Student: The target is the Sll1307 protein from Cyanophyceae.

Target sequence: MLKFTFTPLLTTIALTGLALPALALEETPVLPAEIAIKAAQSAIAACRQEGYGVTATVVNPEGNVLVVIRSDGALVHTVQTSFNKAYSAVTLATNHNLDRTSGILASMQAKGAQGVGTWPMPADPLTGITLFPGGVTLISQGKVVGGLGVSGTPIGMVDEGCAIKGRDAVLPDLR

Starting minibinder: MKIDESFKLIASSFFATKKDKDGNLYDVKDAIYRHKKTGELYLAAVEEYENGDVKVVPGTNLIKI

The predicted pose of the binder on its target:
């Protein structure tokens, strides 16, 4: 007679509680005014090499002005248009995962905005919105820390080329 | 590439008012055009005269964006 003794194996089910990740405030580096000035001055120097006096504007990630430099020969309306390019870089371009304003219109069109140019304008124009090239983001450690907008050449791709050179001049400062 | 009836003006941005050798005023503008058939977007620097005549700034081209 074989006696089978079943010893009940006590299976301890360890209830590993799924800890939800705690919500933490995101920390974003603050762009110092001296770096913003260097970026703006370097963009102006780049456009002067192209034969143009321009305005360069730097904004923070919320679109608040940090620096405005209207160089000699830049018409006064370029204060506003350079701001619009900087503002649109940190808002519209960033929302489209772009680092520059030149891609905004094409991105909207690709996402099915077929009425681009026939889009009803808001009853009140949005401050700082432009679809023109000439604005770039300033990025530190994968975060947008500002936007640089350039205006004062006859074509926005030249403005944006100057903005890229201004951004490149401060890349070591943004690491 | 020329700007003709195949293109729709989407937006323009004023650069400067200039005067030609004959004393005629014209505006230099940055302009965005959409090709009506392809939907492709182009940037151009244009000269616009008081009579509404528009041409691409000499020595420049349309830039696809």
């Amino acid at each position: 007679m074989l006696k089978f003794t079943f010893t009940p194996l006590l299976t301890t089910i360890a209830l590993t509680g799924l800890a939800l990740p705690a919500l933490a405030l995101e920390e974003t580096p603050v762009l110092p005014a001296e770096i913003a000035i260097k970026a703006a001055q370097s963009a102006i120097a780049a456009c002067r090499q192209e034969g143009y006096g321009v305005t360069a504007t730097v904004v923070n990630p919320e679109g608040n002005v940090l620096v405005v430099i209207r160089s000699d020969g830049a018409l006064v309306h370029t204060v506003q248009t350079s701001f619009n390019k900087a503002y649109s870089a940190v808002t519209l371009a960033t929302n489209h995962n772009l680092d520059r304003t030149s891609g905004i219109l094409a991105s909207m069109q690709a996402k099915g905005a077929q009425g681009v140019g026939t889009w009803p304008m808001p009853a009140d124009p949005l401050t700082g919105i432009t679809l023109f090239p000439g604005g770039v983001t300033l990025i530190s450690q994968g975060k947008v820390v500002g936007g640089l907008g350039v205006s004062g050449t006859p074509i926005g791709m030249v403005d944006e080329g100057c903005a890229i050179k201004g951004r490149d001049a401060v890349l070591p400062d943004l690491r | 590439m020329k700007i003709d009836e195949s293109f729709k003006l989407i937006a323009s941005s004023f650069f400067a008012t200039k005067k030609d050798k004959d004393g005629n005023l014209y505006d230099v503008k940055d302009a965005i055009y959409r090709h009506k058939k392809t939907g492709e977007l182009y940037l151009a620097a244009v000269e616009e005269y008081e009579n509404g005549d528009v041409k691409v700034v000499p020595g420049t081209n349309l830039i696809k964006i």

All structures here, and every effect of a substitution on binding, are computed rather than measured.

What happens on changing the binder's serine 13 to valine?

Tutor: Ser13, in the first strand, rests against the target's Phe132. Valine is predicted to weaken binding greatly, and no reliable bound structure emerges. Its branched, nonpolar side chain may fit poorly here.

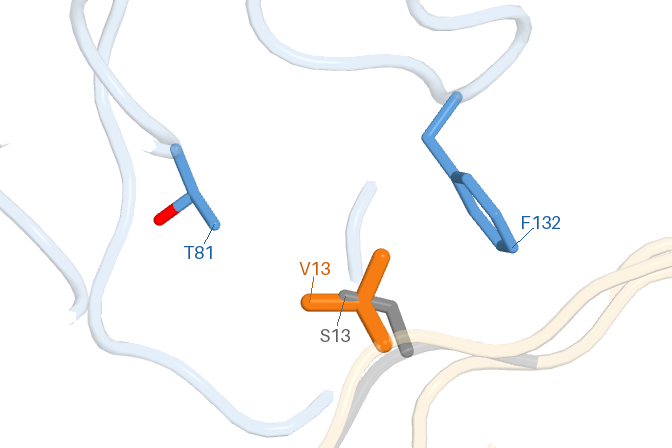
Serine 13 to valine, with the old side chain gray, the new one orange, and target residues Thr81 and Phe132 blue. Only one of the repeated predictions is pictured each time, with dashes for its possible hydrogen bonds; only those that persist from model to model count as bonds in the text.

Student: What about aspartate 30 to glutamate?

Tutor: Asp30, in the second strand, touches the target's Phe132 and Ile155 and hydrogen-bonds to its Gly156 backbone. Glutamate is predicted to be tolerated, without clear gain. It keeps those contacts, probably because it keeps the carboxylate, and binder Arg34 adds a hydrogen bond to target Gln109. The starting design remains the template, the best design so far.

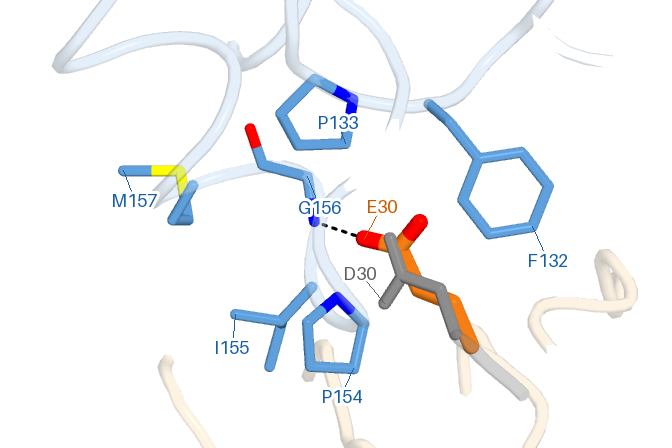
Aspartate 30 to glutamate, beside target Phe132, Ile155 and Gly156.

Student: And aspartate 30 to leucine with alanine 45 to glutamate?

Tutor: Asp30 bonds to the target backbone, while third-strand Ala45 lies against target Pro154 and Ile155. The pair is computed to be highly unfavorable, with no dependable complex. A lost hydrogen bond or crowding at position 45 could each be responsible.

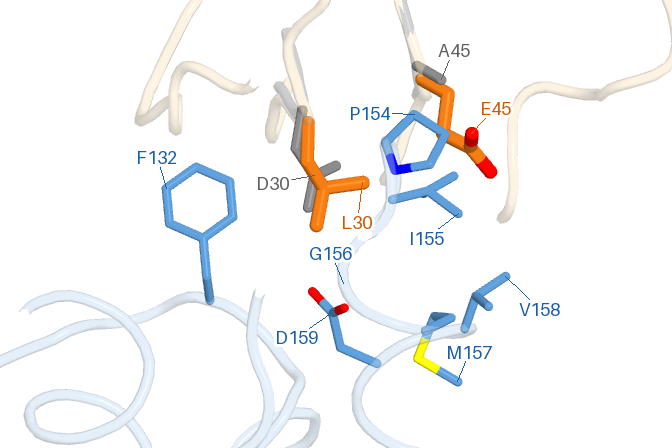
Aspartate 30 to leucine and alanine 45 to glutamate, overlaid on the template's pose near target Pro154, Ile155 and Gly156.

Student: How do phenylalanine 14 to glutamine and phenylalanine 15 to threonine fare together?

Tutor: In the first strand, Phe14 touches target His77 and hydrogen-bonds to it through its own backbone. Phe15 lies against target Tyr52, Gly152, Thr153 and Pro154. This variant is predicted to bind far worse and cannot be placed reliably. Lost aromatic packing is a likely cause, though neither ring's share is isolated.

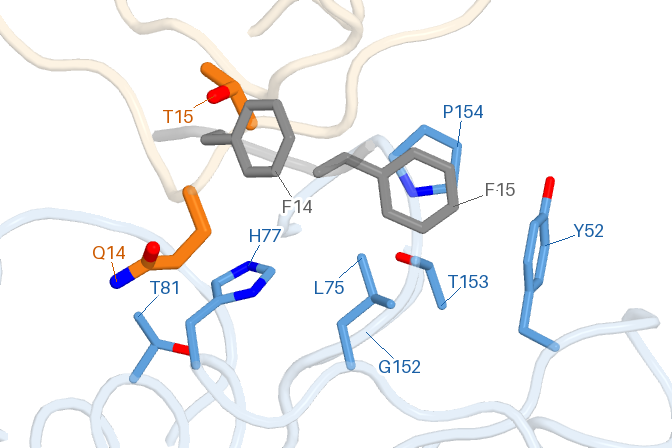
Phenylalanine 14 to glutamine and phenylalanine 15 to threonine, overlaid on the template's pose near target Tyr52, His77 and Pro154.

Student: What of isoleucine 10 to methionine with aspartate 30 to proline?

Tutor: First-strand Ile10 touches target Gly117, and Asp30 bonds to target Gly156. The combination is predicted to be severely damaging, leaving the binding mode uncertain. Proline removes the carboxylate and may distort the strand, although methionine could contribute too.

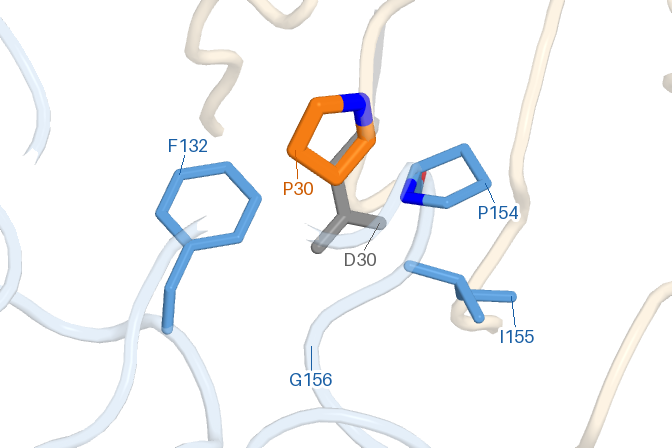
Aspartate 30 to proline, overlaid on the template's pose near target Phe132 and Gly156.

Student: Suppose aspartate 30 to proline comes with leucine 43 to phenylalanine?

Tutor: Third-strand Leu43 shares target Phe132, Ile155 and Gly156 with Asp30, and also touches Pro133 and Met157. This pair is predicted to weaken binding sharply. No trustworthy complex results. Proline is again suspect, and the larger ring may add crowding.

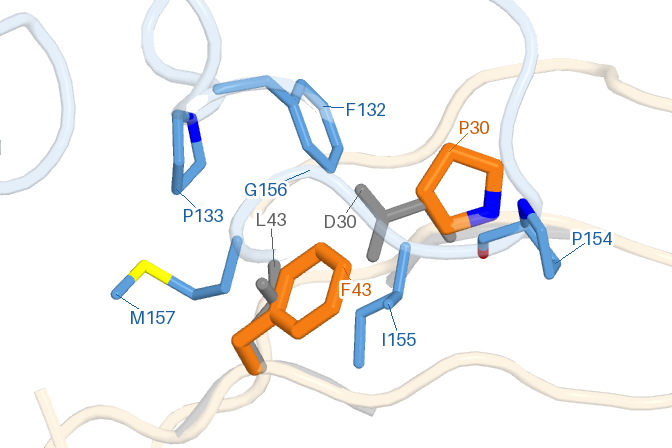
Aspartate 30 to proline and leucine 43 to phenylalanine, overlaid on the template's pose near target Phe132, Gly156 and Met157.

Student: And glutamate 40 to threonine with alanine 45 to valine?

Tutor: Both are in the third strand, where Glu40 has no lasting target contact and Ala45 meets target Pro154 and Ile155. The variant is predicted to bind worse, and its placement is uncertain. Valine's extra bulk is a plausible cause, but an effect of threonine cannot be excluded.

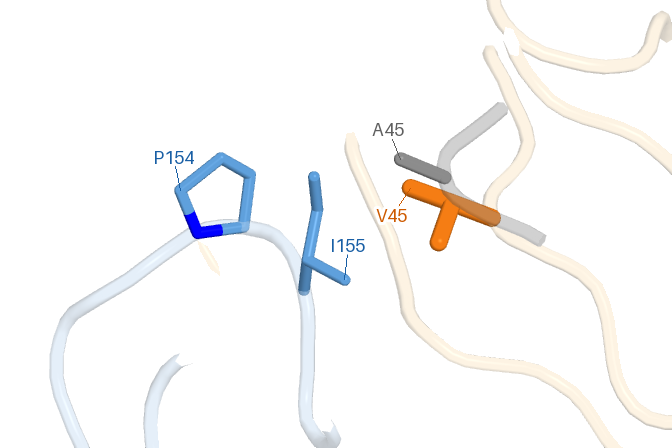
Alanine 45 to valine, beside target Pro154 and Ile155.

Student: What does lysine 29 to valine do?

Tutor: Lys29, in the second strand, only grazes target Pro154. The substitution is computed to be unfavorable, with no reliable bound arrangement. That faint contact does not explain the loss.

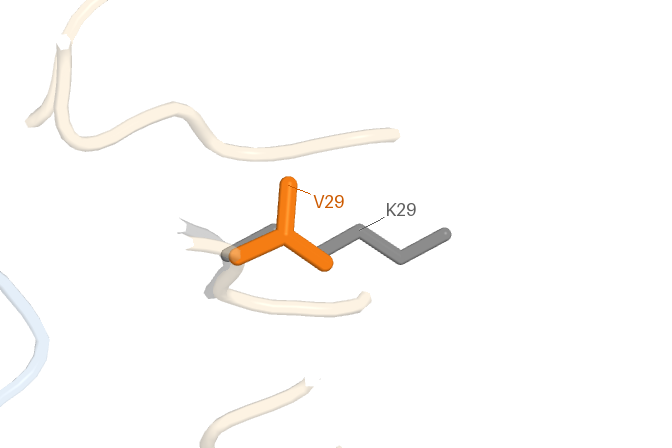
Lysine 29 to valine, with no target residue near enough to be drawn.

Student: How about alanine 45 to phenylalanine?

Tutor: Alanine's methyl group sits against the target loop at Pro154 and Ile155. Phenylalanine is predicted to be very damaging. Its contacts cannot be assigned, but the space is probably too small for a ring.

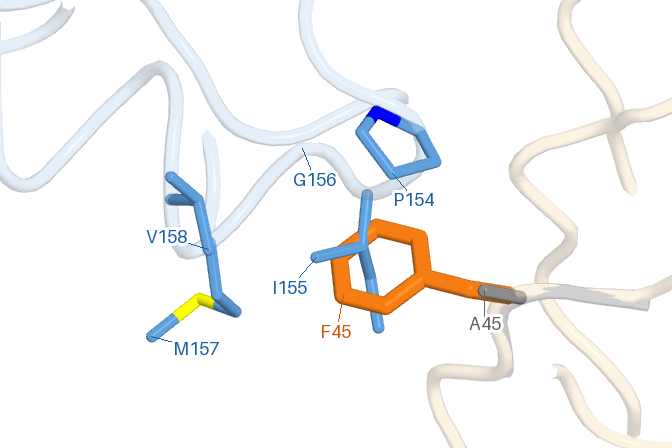
Alanine 45 to phenylalanine, overlaid on the template's pose near target Pro154, Ile155 and Val158.

Student: And aspartate 30 to valine?

Tutor: This changes only the residue that touches target Phe132 and Ile155 and bonds to Gly156. The variant is predicted to bind far worse, with no convincing complex. Since glutamate is tolerated, while every variant with a nonpolar replacement suffers, the carboxylate seems to be what matters.

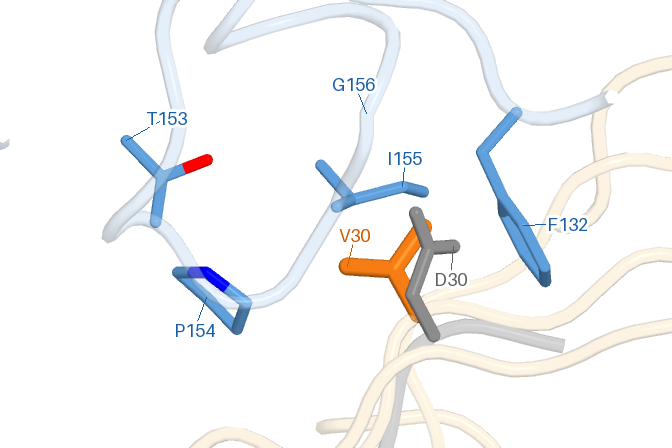
Aspartate 30 to valine, overlaid on the template's pose near target Phe132, Ile155 and Gly156.

Student: What comes of serine 13 to glutamine with glutamate 48 to lysine?

Tutor: Ser13 touches target Phe132, while third-strand Glu48 has no persistent target partner. The pair is predicted to strengthen binding, and both enter the template. Gln13 keeps Phe132 and reaches target Thr81, whereas Lys48 makes no lasting contact. Glutamine's reach may explain the gain, though the charge reversal could contribute. Valine's trouble at position 13 therefore looks like branching or lost polarity rather than size.

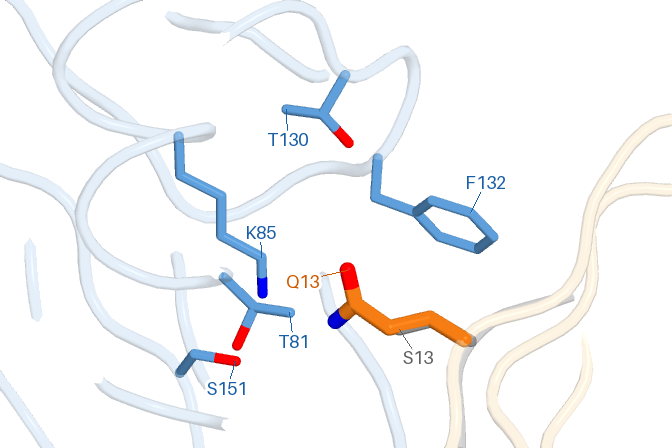
Serine 13 to glutamine, beside target Thr81 and Phe132.

Student: What about serine 12 to alanine?

Tutor: Ser12, in the first strand, just brushes target Phe132. The substitution is computed to be neutral. Alanine's contact is equally faint, suggesting that the hydroxyl adds little. The template keeps serine.

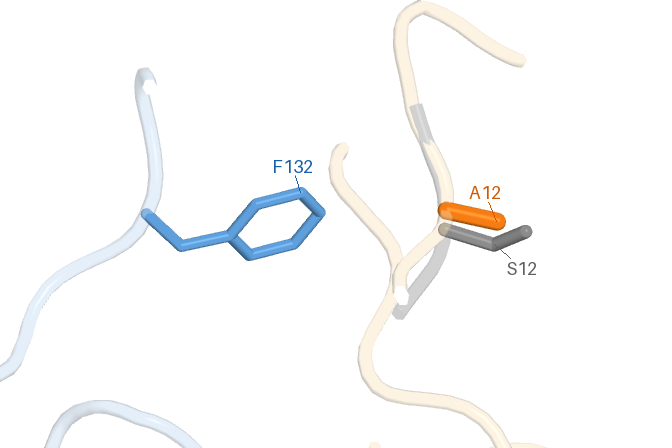
Serine 12 to alanine, near target Phe132.

Student: And leucine 43 to aspartate?

Tutor: Leu43 lies against target Phe132, Pro133, Ile155, Gly156 and Met157. Aspartate is predicted to strengthen binding greatly and joins the template. It still touches Ile155 and Met157, and now hydrogen-bonds to the backbone of Gly156 and Met157. These residues begin a helix, whose free backbone NH groups probably welcome a carboxylate.

Elsewhere, binder Ile10, Asp30 and Ile65 gain contacts with target Leu105, Pro154 and Ser102, respectively. Binder Ile32 loses target Leu131, and binder Arg34 loses its hydrogen bond to the target's Val116 backbone.

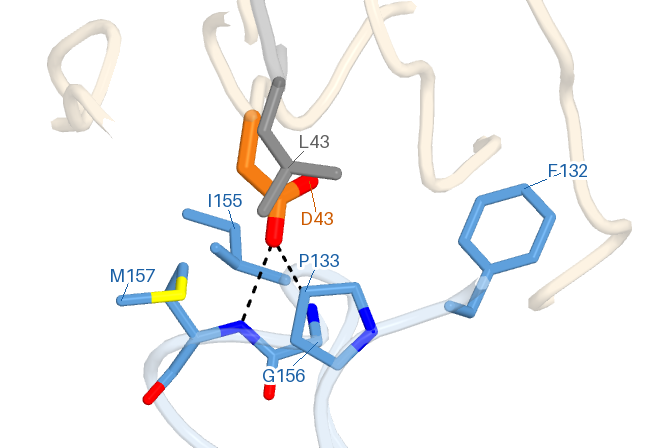
Leucine 43 to aspartate, beside target Ile155, Gly156 and Met157.

Student: How does alanine 45 to serine fare?

Tutor: Ala45 still rests on target Pro154 and Ile155. Serine is predicted to weaken binding, so alanine stays. The local contacts persist, while binder Arg34 regains its bond to target Val116 and binder Ile10 loses target Leu105. Even a hydroxyl may be too bulky or too polar for this snug, nonpolar spot.

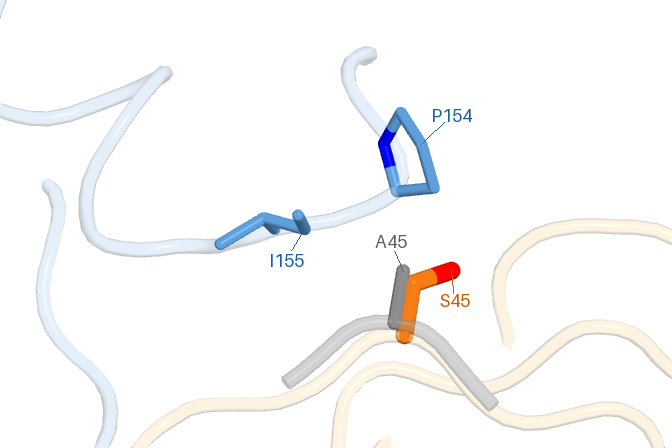
Alanine 45 to serine, beside target Pro154 and Ile155.

Student: What happens with isoleucine 10 to glutamine?

Tutor: In the current template, Ile10 touches target Leu105. Glutamine is predicted to be tolerated but no better, and is not kept. It retains that contact and hydrogen-bonds to target Gln109. The new bond may merely repay the cost of shedding water.

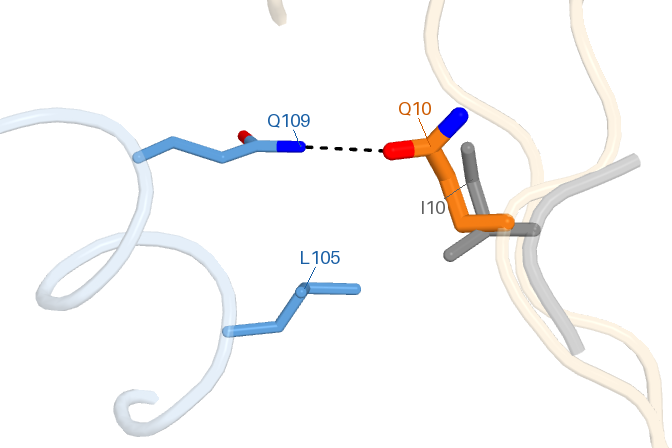
Isoleucine 10 to glutamine, beside target Leu105 and Gln109.

Student: And alanine 11 to leucine?

Tutor: Ala11, in the first strand, touches target Phe132. Leucine is predicted to be advantageous and is carried forward. It contacts target Leu131 as well as Phe132, although binder Phe14 no longer rests against target His77. Fuller coverage of the hydrophobic loop likely explains the gain.

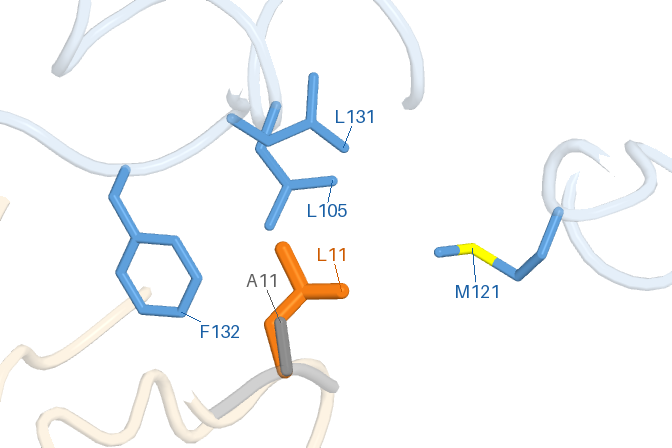
Alanine 11 to leucine, beside target Leu131 and Phe132.

Student: Which design is best overall, and what does this target want from a binder?

Tutor: The best carries Leu11, Gln13, Asp43 and Lys48. It is predicted to bind far better than the starting design, with a confidently modelled interface.

Final sequence: MKIDESFKLILSQFFATKKDKDGNLYDVKDAIYRHKKTGELYDAAVEKYENGDVKVVPGTNLIKI

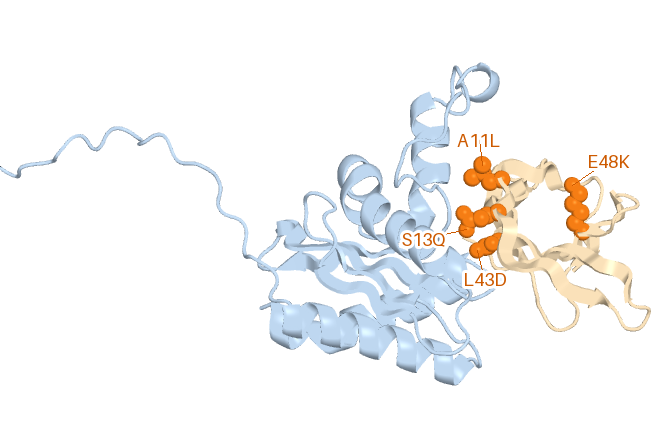
The final complex, with the target pale blue, the binder pale orange, and side chains that differ from the start as orange spheres.

The predictions favor carboxylates at binder positions 30 and 43, facing the backbone where the target's Gly156 and Met157 begin a helix. Around them, they favor nonpolar packing: binder Leu11 on target Leu131 and Phe132, and a small Ala45 on target Pro154 and Ile155. Binder Ile32 and Leu41 also cover target Leu105 in the model, though neither is varied.

In the binder's first strand, the predictions favor keeping the phenylalanine pair at 14 and 15, with Phe15 on the target loop from Gly152 to Pro154. They also favor glutamine at 13, at least alongside Lys48, while positions 10 and 12 allow some freedom. They argue against valine at 13 or 29, nonpolar residues at 30, and bulkier or more polar replacements for alanine at 45.